Nanobody candidates against a DUF2283 domain-containing protein from Paenibacillus

The target is a DUF2283 domain-containing protein from Paenibacillus.

Target sequence: MIKYTYDRRILSIQETAAGRDVEFQIEFHEDNGLEAGLLDIQRQFDNNEVITDVMFYSYPHRKHLVVVRQDFYIDFVLALMKQRLLLSVQWE

Starting nanobody: QVQLVESGGGLVQAGGTLKLSCAASGSDVIMLSAAWYRQAPGKQRELVASINIRGETDYADSVKGRFTISKDNAENTLYLRMNSLKPEDTAVYYCKALVITPDDFDDYWGQGTQVTVSS

Predicted structure:
Amino acid sequence: MIKYTYDRRILSIQETAAGRDVEFQIEFHEDNGLEAGLLDIQRQFDNNEVITDVMFYSYPHRKHLVVVRQDFYIDFVLALMKQRLLLSVQWE
Amino acid sequence: QVQLVESGGGLVQAGGTLKLSCAASGSDVIMLSAAWYRQAPGKQRELVASINIRGETDYADSVKGRFTISKDNAENTLYLRMNSLKPEDTAVYYCKALVITPDDFDDYWGQGTQVTVSS
């Protein structure tokens, strides 16, 4: 099991299990440029031909829905970390 | 603005059938993924059935083979067909959905509908 932490003043992350998907609801609380990191992640997954396994929906007010197949869960969490959106990632 | 409105509950004899509905109201709304939960008196709310964005379904072991979840995207309505009902199925049934509009997304809950199964 992987566990991660993030600065709740900067963003909120909520996971909901939905069958073999995990639905990530991500909201950035400030317009401080960090949202670009999530868009870079989207481009990486789109370029790697996994577009249906990791789907991105962007909304006004810095809200994002990312639907991630379980097979790509760790990949997505590590992508968040590479973009410095998370403070820590660890095995449990 | 967005509301989930449940219907179809009621009293039924054991072995009977009910069909619950959960309609999403509002302009330009879509239920992306959804689920039915239930809560019996004195018990914790439990997941009964879910349908994800891809249309894949999942069921609690206690209802497998008896209950069917489905979603009508054109009507923005979630259904739960309950066959072979047992007294143990007596509970308030709630729908939950991840709903999108052109401007937002969020999780919504219905008000609940009572299902009572008599022996």
């Amino acid at each position: 099991m992987i566990k991660y932490t993030y600065d709740r003043r900067i963003l909120s992350i909520q996971e909901t299990a939905a069958g073999r998907d995990v639905e990530f609801q991500i909201e950035f609380h400030e317009d401080n440029g960090l949202e670009a990191g999530l868009l870079d992640i989207q481009r990486q997954f789109d370029n790697n031909e996994v577009i249906t396994d990791v789907m991105f929906y962007s909304y006004p007010h810095r809200k994002h829905l990312v639907v991630v197949r379980q097979d790509f869960y760790i990949d997505f969490v590590l992508a968040l970390m590479k973009q410095r959106l998370l403070l820590s990632v660890q095995w449990e | 603005q967005v509301q989930l409105v449940e219907s179809g509950g009621g009293l039924v004899q054991a072995g009977g059938t009910l069909k619950l509905s959960c309609a999403a109201s509002g302009s330009d709304v879509i239920m992306l993924s959804a689920a039915w939960y239930r809560q019996a008196p004195g018990k914790q709310r439990e997941l009964v059935a879910s349908i994800n964005i891809r249309g894949e379904t999942d069921y609690a072991d206690s209802v497998k083979g008896r209950f069917t979840i489905s979603k009508d995207n054109a009507e923005n309505t979630l259904y739960l067909r309950m066959n072979s009902l047992k007294p143990e199925d007596t509970a308030v049934y709630y729908c939950k959905a991840l709903v999108i509009t052109p401007d937002d997304f969020d999780d919504y809950w219905g008000q609940g509908t009572q299902v009572t199964v008599s022996s």

Every structure, contact and binding effect below is computed from models, not measured at the bench. Residues are numbered sequentially along each chain as shown.

1. The first candidate changes the starting design, which is the first running best, by Arg54→Leu + Asp104→His + Phe105→Tyr. The variant's affinity for the target is estimated to be far lower than that of the running best. In the starting design, Arg54 in CDR2 forms a salt bridge with target Asp21, and Asp104 in CDR3 forms one with target Lys63. Phe105, also in CDR3, packs against target Gln25, Tyr59, Lys63, His64 and Leu65. The model cannot place the variant reliably, so its new contacts are unknown. Leucine has no charge to offer Asp21, which may contribute, but the three changes can't be separated. The starting design stays the running best.

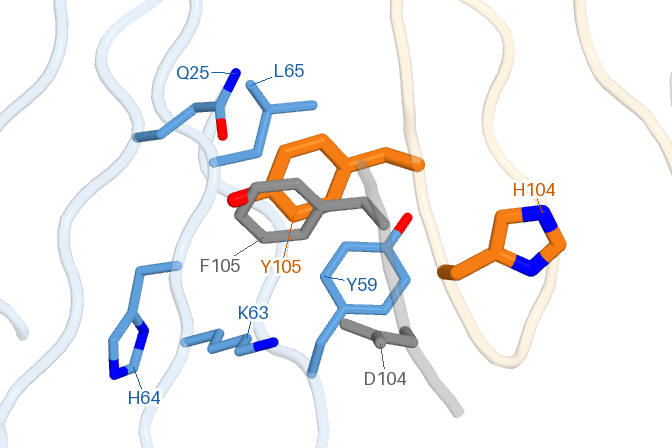
Close-up of Phe105→Tyr and Asp104→His with target residues Gln25, Tyr59, Lys63, His64 and Leu65; old side chains are gray, new ones orange and the target blue. In every panel, a dashed line is a polar contact in that particular model; a bond that most other predictions lack is treated as absent in the text.

2. Next is Arg54→Gln + Pro102→Asp. Here's my read on this pair: probably a loss in affinity. Arg54 gives up its salt bridge with target Asp21 and its hydrogen bond to the backbone of target Thr52; Gln54 instead hydrogen-bonds to target Arg69. In CDR3, Pro102 had only a slight contact with target Tyr59, and Asp102 has no lasting one. Losing the positive charge at 54 is a likely reason, though Pro102→Asp may share in it. Neither change is kept.

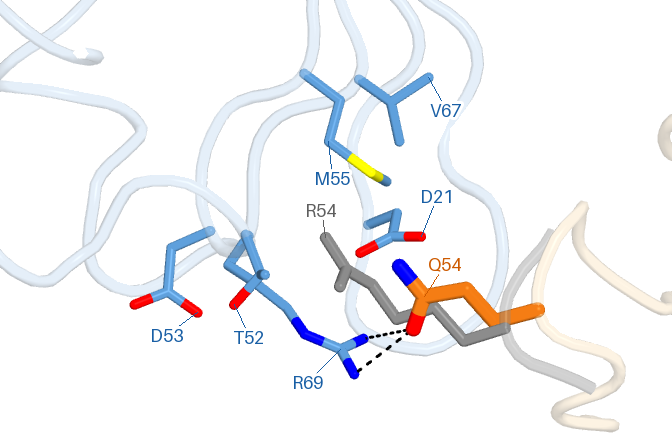
Close-up of Arg54→Gln with target residues Asp21, Thr52, Asp53, Met55, Val67 and Arg69.

3. This candidate carries Asn52→Thr + Pro102→Trp + Asp103→Ser. The interface with the target after these changes is plausibly much less stable. Asn52, in CDR2, hydrogen-bonds to the backbone of target Ala18 and packs on that residue; Thr52 keeps only the packing. In CDR3, Trp102 makes slight contact with target Tyr59 and Pro60, while Ser103 packs on Pro60. Elsewhere, Asp107 loses its hydrogen bond to target Gln14. The lost bond at 52 may matter, but the trio can't be untangled. The running best is unchanged.

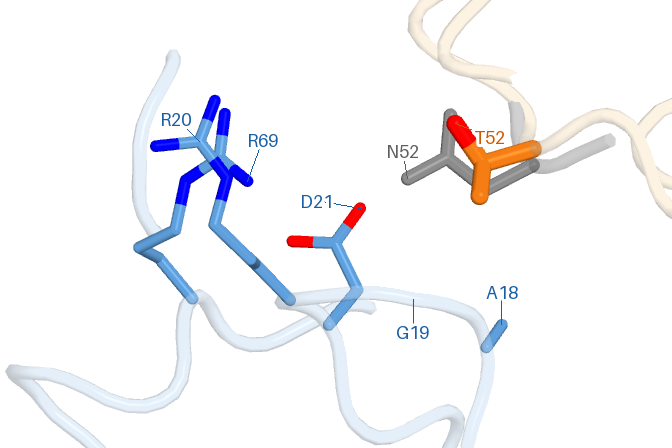
Close-up of Asn52→Thr with target residues Ala18, Gly19, Arg20, Asp21 and Arg69.

4. Now Leu32→Tyr + Ser50→Ile. Against the target, this form is predicted to perform better than the running best. Leu32, in CDR1, had only a glancing contact with target Leu65; Tyr32 hydrogen-bonds to target Tyr57 and packs on Tyr57 and Val67. Ser50, in CDR2, had no steady contact, whereas Ile50 packs on target Ala18. Glu56 and Asp58 also gain hydrogen bonds to the backbones of target Arg20 and Gly19. Larger side chains filling underused positions probably help, though the two changes aren't tested apart. Both are carried forward in the new running best.

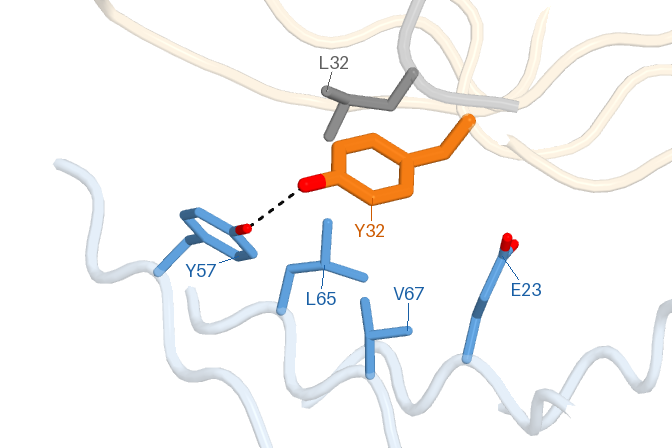
Close-up of Leu32→Tyr with target residues Glu23, Tyr57, Leu65 and Val67.

5. On that design, the candidate adds Asn52→Thr + Pro102→Glu + Phe105→Tyr. Its affinity for the target is estimated to be far lower than that of the running best. Thr52 again keeps its packing on target Ala18 but not the backbone hydrogen bond. Glu102 has no steady contact. Tyr105 keeps all of Phe105's contacts and adds a hydrogen bond to the backbone of target His64. Meanwhile Tyr32 loses its hydrogen bond to target Tyr57. So an extra bond at 105 doesn't rescue the combination, and the contacts don't single out a cause. All three changes are dropped.

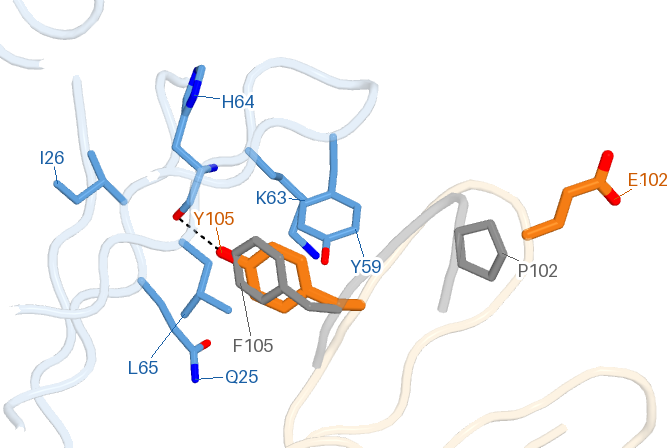
Close-up of Phe105→Tyr and Pro102→Glu with target residues Gln25, Ile26, Tyr59, Lys63, His64 and Leu65.

6. A single change in CDR3, Ile100→Tyr. Here's my read on it: probably a loss in affinity. Both side chains pack on target Tyr59, so the local contact survives. The difference shows up at Tyr32, which leaves target Tyr57 and Val67 and turns to Tyr59. The bulkier Tyr100 may disturb its surroundings, an inference from size alone. Ile100 stays.

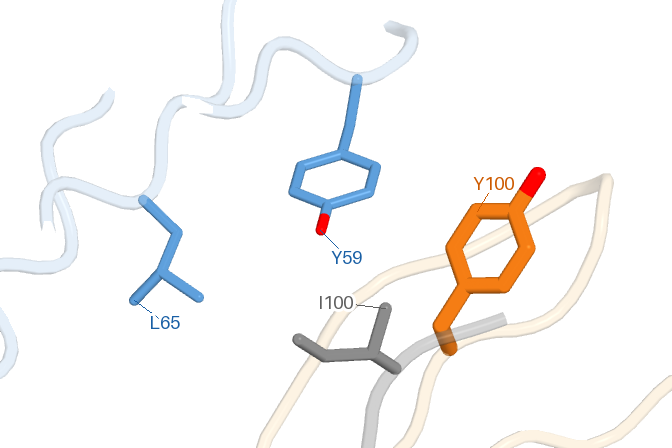
Close-up of Ile100→Tyr with target residues Tyr59 and Leu65.

7. Another single change, Asn52→Phe. The interface with the target is plausibly far less stable than before. Asn52 hydrogen-bonds to the backbone of target Ala18 and packs on it. No reliable placement emerges for Phe52, so what replaces those contacts can't be read. Phenylalanine's side chain can't hydrogen-bond as asparagine's does, which probably counts against it. The running best keeps Asn52.

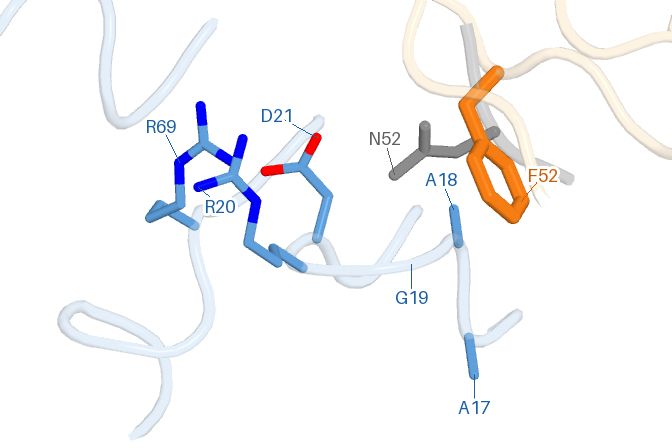
Close-up of Asn52→Phe with target residues Ala17, Ala18, Gly19, Arg20, Asp21 and Arg69.

8. Three changes together: Tyr32→Pro + Ile50→Ser + Asp58→Asn. Against the target, this form is predicted to perform far worse than the running best. At stake are Tyr32's contacts with target Tyr57 and Val67, Ile50's packing on target Ala18, and Asp58's hydrogen bond to the backbone of target Gly19. The variant's pose is too uncertain to show which survive. Proline lacks tyrosine's aromatic ring and hydroxyl, a plausible part of the loss, but the changes remain confounded. None is kept.

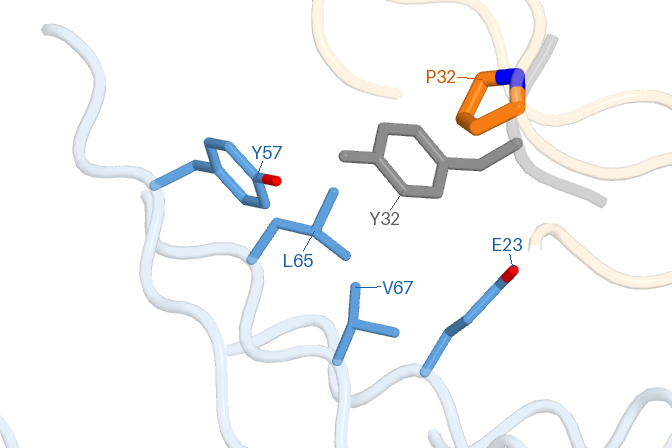
Close-up of Tyr32→Pro, with the variant laid onto the earlier design's pose, and target residues Glu23, Tyr57, Leu65 and Val67.

9. Here Asp58→Asn is tried alone. The variant's affinity for the target is estimated to be higher than that of the running best. Asn58, in CDR2, keeps the hydrogen bond to the backbone of target Gly19. Tyr32 loses its hydrogen bond to target Tyr57 but packs on target Glu23. The contacts don't clearly explain the gain; removing a negative charge may help. Asn58 joins Tyr32 and Ile50 in the new running best.

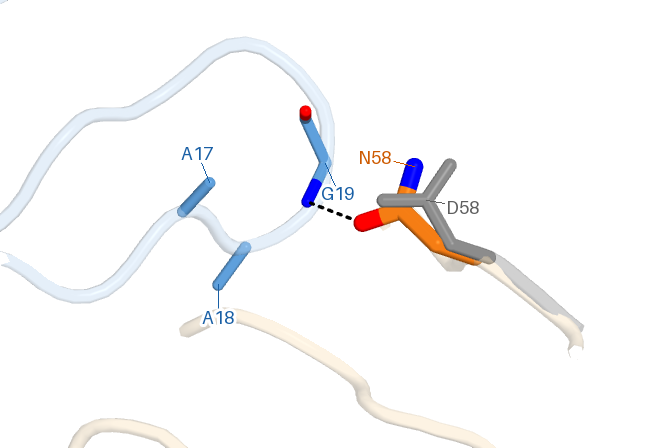
Close-up of Asp58→Asn with target residues Ala17, Ala18 and Gly19.

10. The change is Glu56→Trp, in CDR2. Here's my read on it: probably a large loss in affinity. Glu56 forms a salt bridge with target Arg69 and hydrogen-bonds to the backbone of target Arg20, despite sitting near the like-charged Asp21. Trp56 has no dependable modelled position. Tryptophan carries no negative charge to pair with Arg69, a likely reason for the drop. Glu56 is retained.

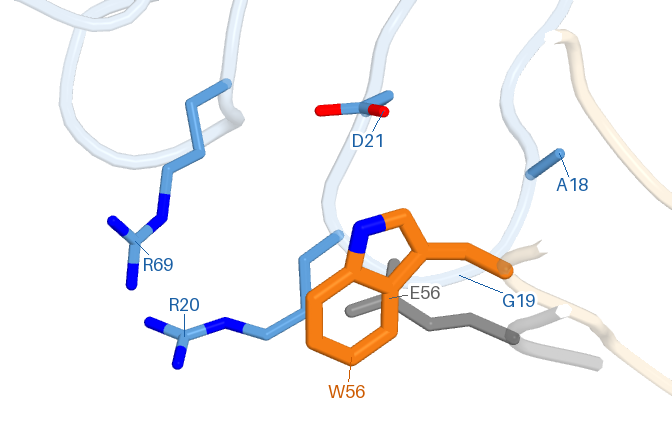
Close-up of Glu56→Trp with target residues Ala18, Gly19, Arg20, Asp21 and Arg69.

11. This candidate combines Ser33→Gly + Asn58→Glu. The interface with the target is plausibly much less stable. In CDR1, Ser33 hydrogen-bonds to target Glu23; Gly33 only grazes it. Glu58 still hydrogen-bonds to the backbone of target Gly19, and Tyr32 loses its packing on target Glu23 and Val67. Glycine has no side chain to replace serine's bond, which may explain part of the result, but the charge returned at 58 could also contribute. Both changes are set aside.

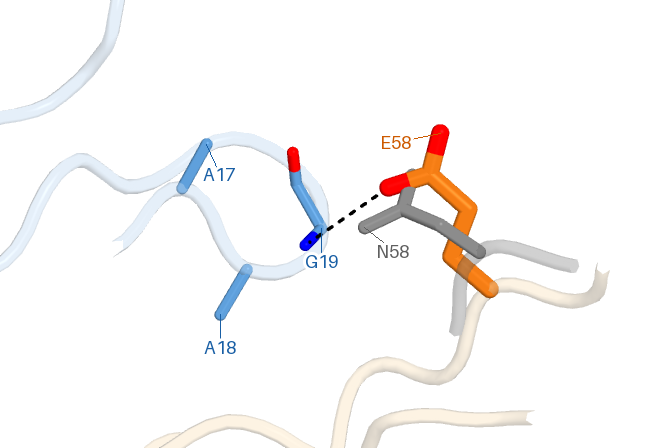
Close-up of Asn58→Glu with target residues Ala17, Ala18 and Gly19.

12. Three CDR3 changes follow: Ile100→Leu + Thr101→Arg + Asp103→Glu. Against the target, this form is predicted to perform better than the running best. Locally, little seems gained: Leu100 touches target Tyr59 and Leu65 only lightly where Ile100 packed on Tyr59, Arg101 still skims Tyr59, and Glu103 swaps packing on target Pro60 for slight contacts. Elsewhere, Tyr32 regains its hydrogen bond to target Tyr57, and Arg54 regains one to the backbone of target Thr52. The contacts don't show which change matters. All three are carried into the new running best.

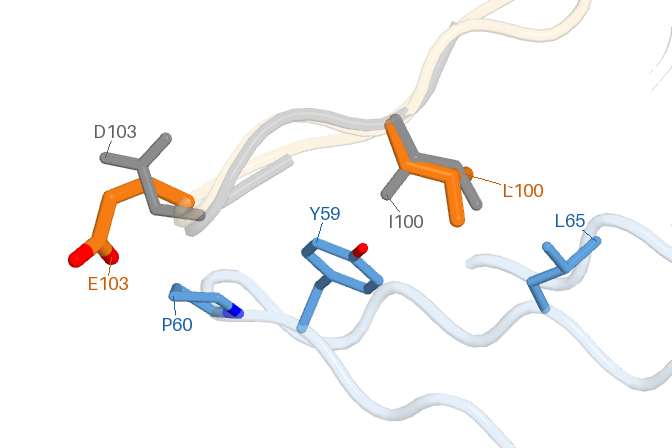
Close-up of Ile100→Leu and Asp103→Glu with target residues Tyr59, Pro60 and Leu65.

13. Next comes Tyr32→His + Leu98→Phe + Arg101→Asn. The variant's affinity for the target is estimated to be far lower than that of the running best. His32 leaves target Tyr57 and Val67, and instead hydrogen-bonds to and packs on target Glu23. In CDR3, Phe98 keeps Leu98's packing on target Leu65 and adds Gln25, while Asn101 has the same faint contact with Tyr59 as Arg101. The loss of tyrosine's contacts may weigh most, but that isn't isolated. The running best stands.

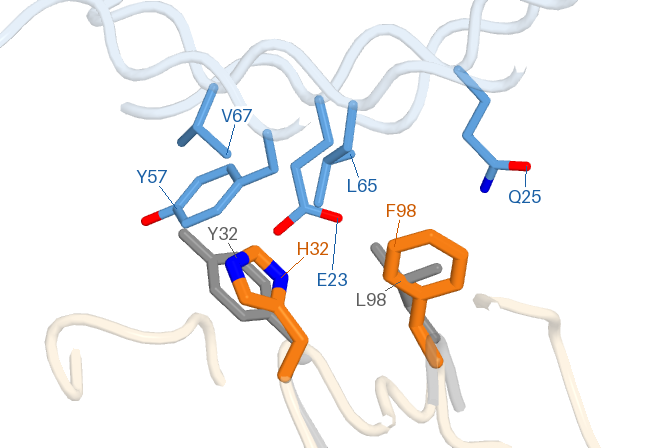
Close-up of Tyr32→His and Leu98→Phe with target residues Glu23, Gln25, Tyr57, Leu65 and Val67.

14. A lone change, Asn52→Lys. Here's my read on it: probably a large loss in affinity. Asn52 now hydrogen-bonds to target Asp21 as well as to the backbone of target Ala18. Lys52 packs on Ala18 and forms a salt bridge with Asp21, but Arg54 loses its own salt bridge with Asp21 and its hydrogen bond to the backbone of Thr52. Two positive side chains probably compete for one acid. Asn52 remains.

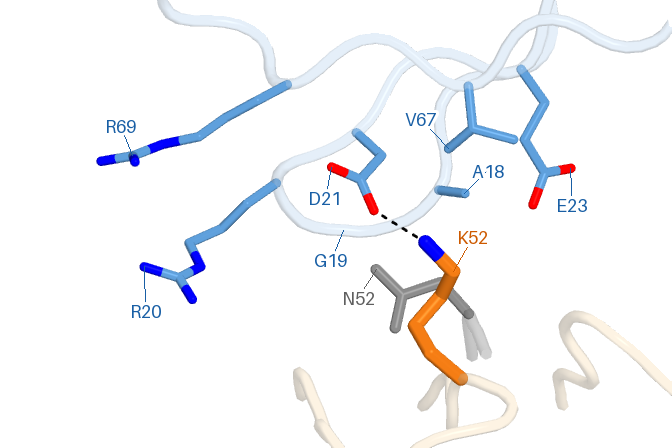
Close-up of Asn52→Lys with target residues Ala18, Gly19, Arg20, Asp21, Glu23, Val67 and Arg69.

15. In CDR3, Phe105→Asp. The interface with the target is plausibly far less stable. Phe105 packs across target Gln25, Tyr59, Lys63, His64 and Leu65, and its backbone hydrogen-bonds to Lys63. The model doesn't settle on a pose for the variant. Aspartate is small and charged, so it probably can't replace that broad aromatic packing. Phe105 stays.

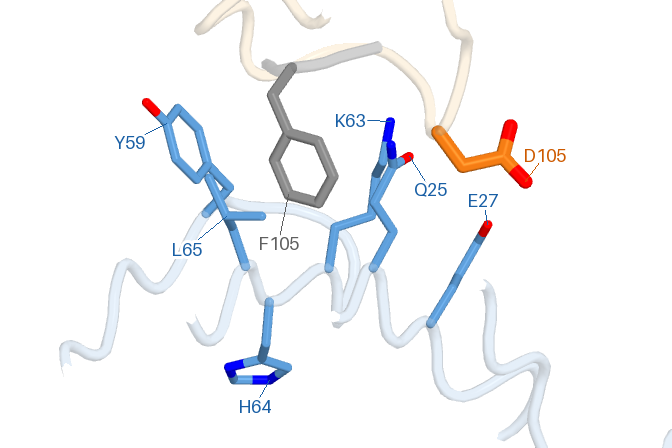
Close-up of Phe105→Asp, with the variant laid onto the earlier design's pose, and target residues Gln25, Glu27, Tyr59, Lys63, His64 and Leu65.

16. The candidate carries Ser33→Lys + Arg54→His + Leu98→Gln. Against the target, it is predicted to perform far worse than the running best. The changes affect Ser33's hydrogen bond to target Glu23, Arg54's salt bridge with target Asp21 and Leu98's packing on target Leu65. No trustworthy pose shows what takes their place. Polar glutamine is a poorer match for Leu65, one possible factor among three. The running best is untouched.

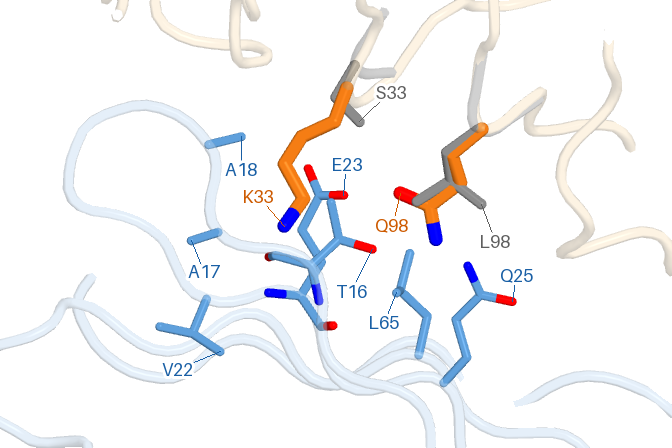
Close-up of Ser33→Lys and Leu98→Gln, with the variant laid onto the earlier design's pose, and target residues Thr16, Ala17, Ala18, Val22, Glu23, Gln25 and Leu65.

17. Now Ser33→Arg + Ile50→Leu. The variant's affinity for the target is estimated to be far lower than that of the running best. Arg33 gains a salt bridge with target Glu23 and packs on Glu23 and Ala18; Leu50 still packs on Ala18. Yet Tyr32 loses its hydrogen bond to target Tyr57 and its packing on Val67, and Asn52 loses its bond to Asp21. The larger Arg33 may displace these neighbors, though Ile50→Leu isn't ruled out. Neither change is kept.

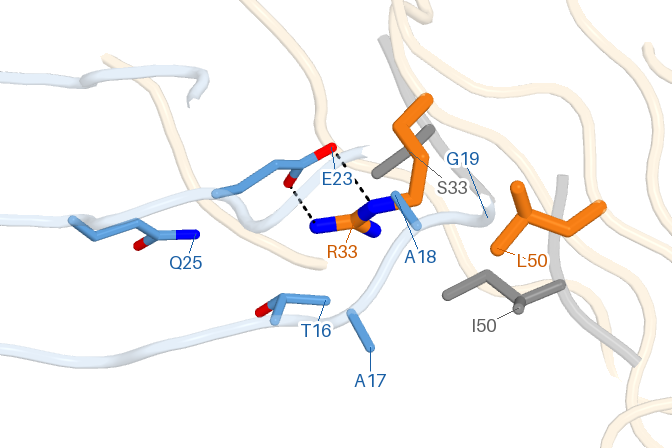
Close-up of Ser33→Arg and Ile50→Leu with target residues Thr16, Ala17, Ala18, Gly19, Glu23 and Gln25.

18. A single CDR3 change, Leu98→Lys. Here's my read on it: probably a large loss in affinity. Leu98 packs on target Leu65, and the model finds no convincing position for Lys98. A charged side chain is probably a poor partner for nonpolar Leu65. Leu98 is retained.

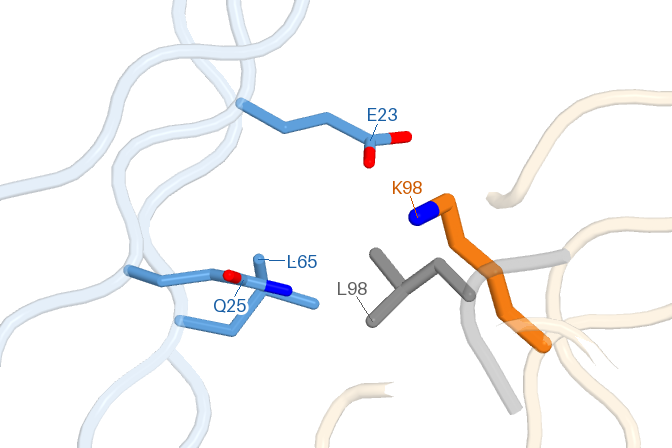
Close-up of Leu98→Lys with target residues Glu23, Gln25 and Leu65.

The overall best is candidate 12, predicted to bind far better than the starting design. It carries Leu32→Tyr, Ser50→Ile, Asp58→Asn, Ile100→Leu, Thr101→Arg and Asp103→Glu.

Final nanobody: QVQLVESGGGLVQAGGTLKLSCAASGSDVIMYSAAWYRQAPGKQRELVAIINIRGETNYADSVKGRFTISKDNAENTLYLRMNSLKPEDTAVYYCKALVLRPEDFDDYWGQGTQVTVSS

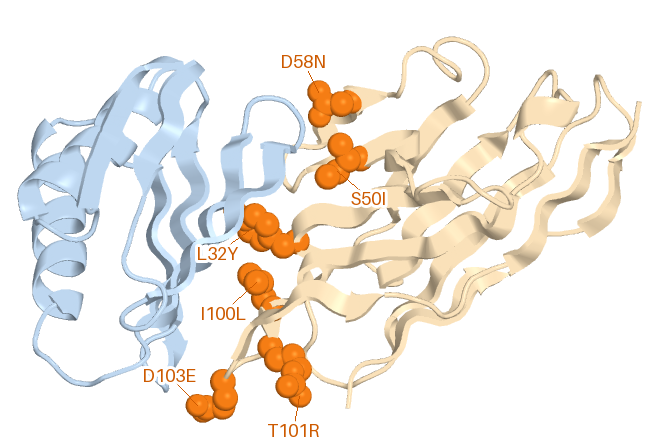
The whole final complex, with the target pale blue, the binder pale orange and the side chains that differ from the start shown as orange spheres.

What this target wants from a binder, as far as the predictions go, is a charged and polar CDR2 beside a nonpolar and aromatic CDR3. At 52, they favor asparagine: phenylalanine and lysine each fail alone, and threonine fares badly in two combinations. Glutamate at 56 suits target Arg69, and tryptophan there is disfavored. Arginine at 54 suits target Asp21; leucine, glutamine and histidine all appear in weaker variants, but never alone. At 58, neutral asparagine is favored over aspartate.

In CDR3, position 98 favors a nonpolar side chain against target Leu65 and should avoid lysine. Position 105 favors phenylalanine and should avoid aspartate; tyrosine remains unresolved, as it was tried only in combinations. Tyrosine at 100 is disfavored, while leucine is accepted alongside two other changes.

The rest is less certain. Tyrosine at 32 and isoleucine at 50 arrived together, and serine at 33 looks best left small and polar, since glycine, lysine and arginine all came in losing combinations. A new salt bridge isn't enough by itself: those formed by Lys52 and Arg33 both came with lost contacts nearby.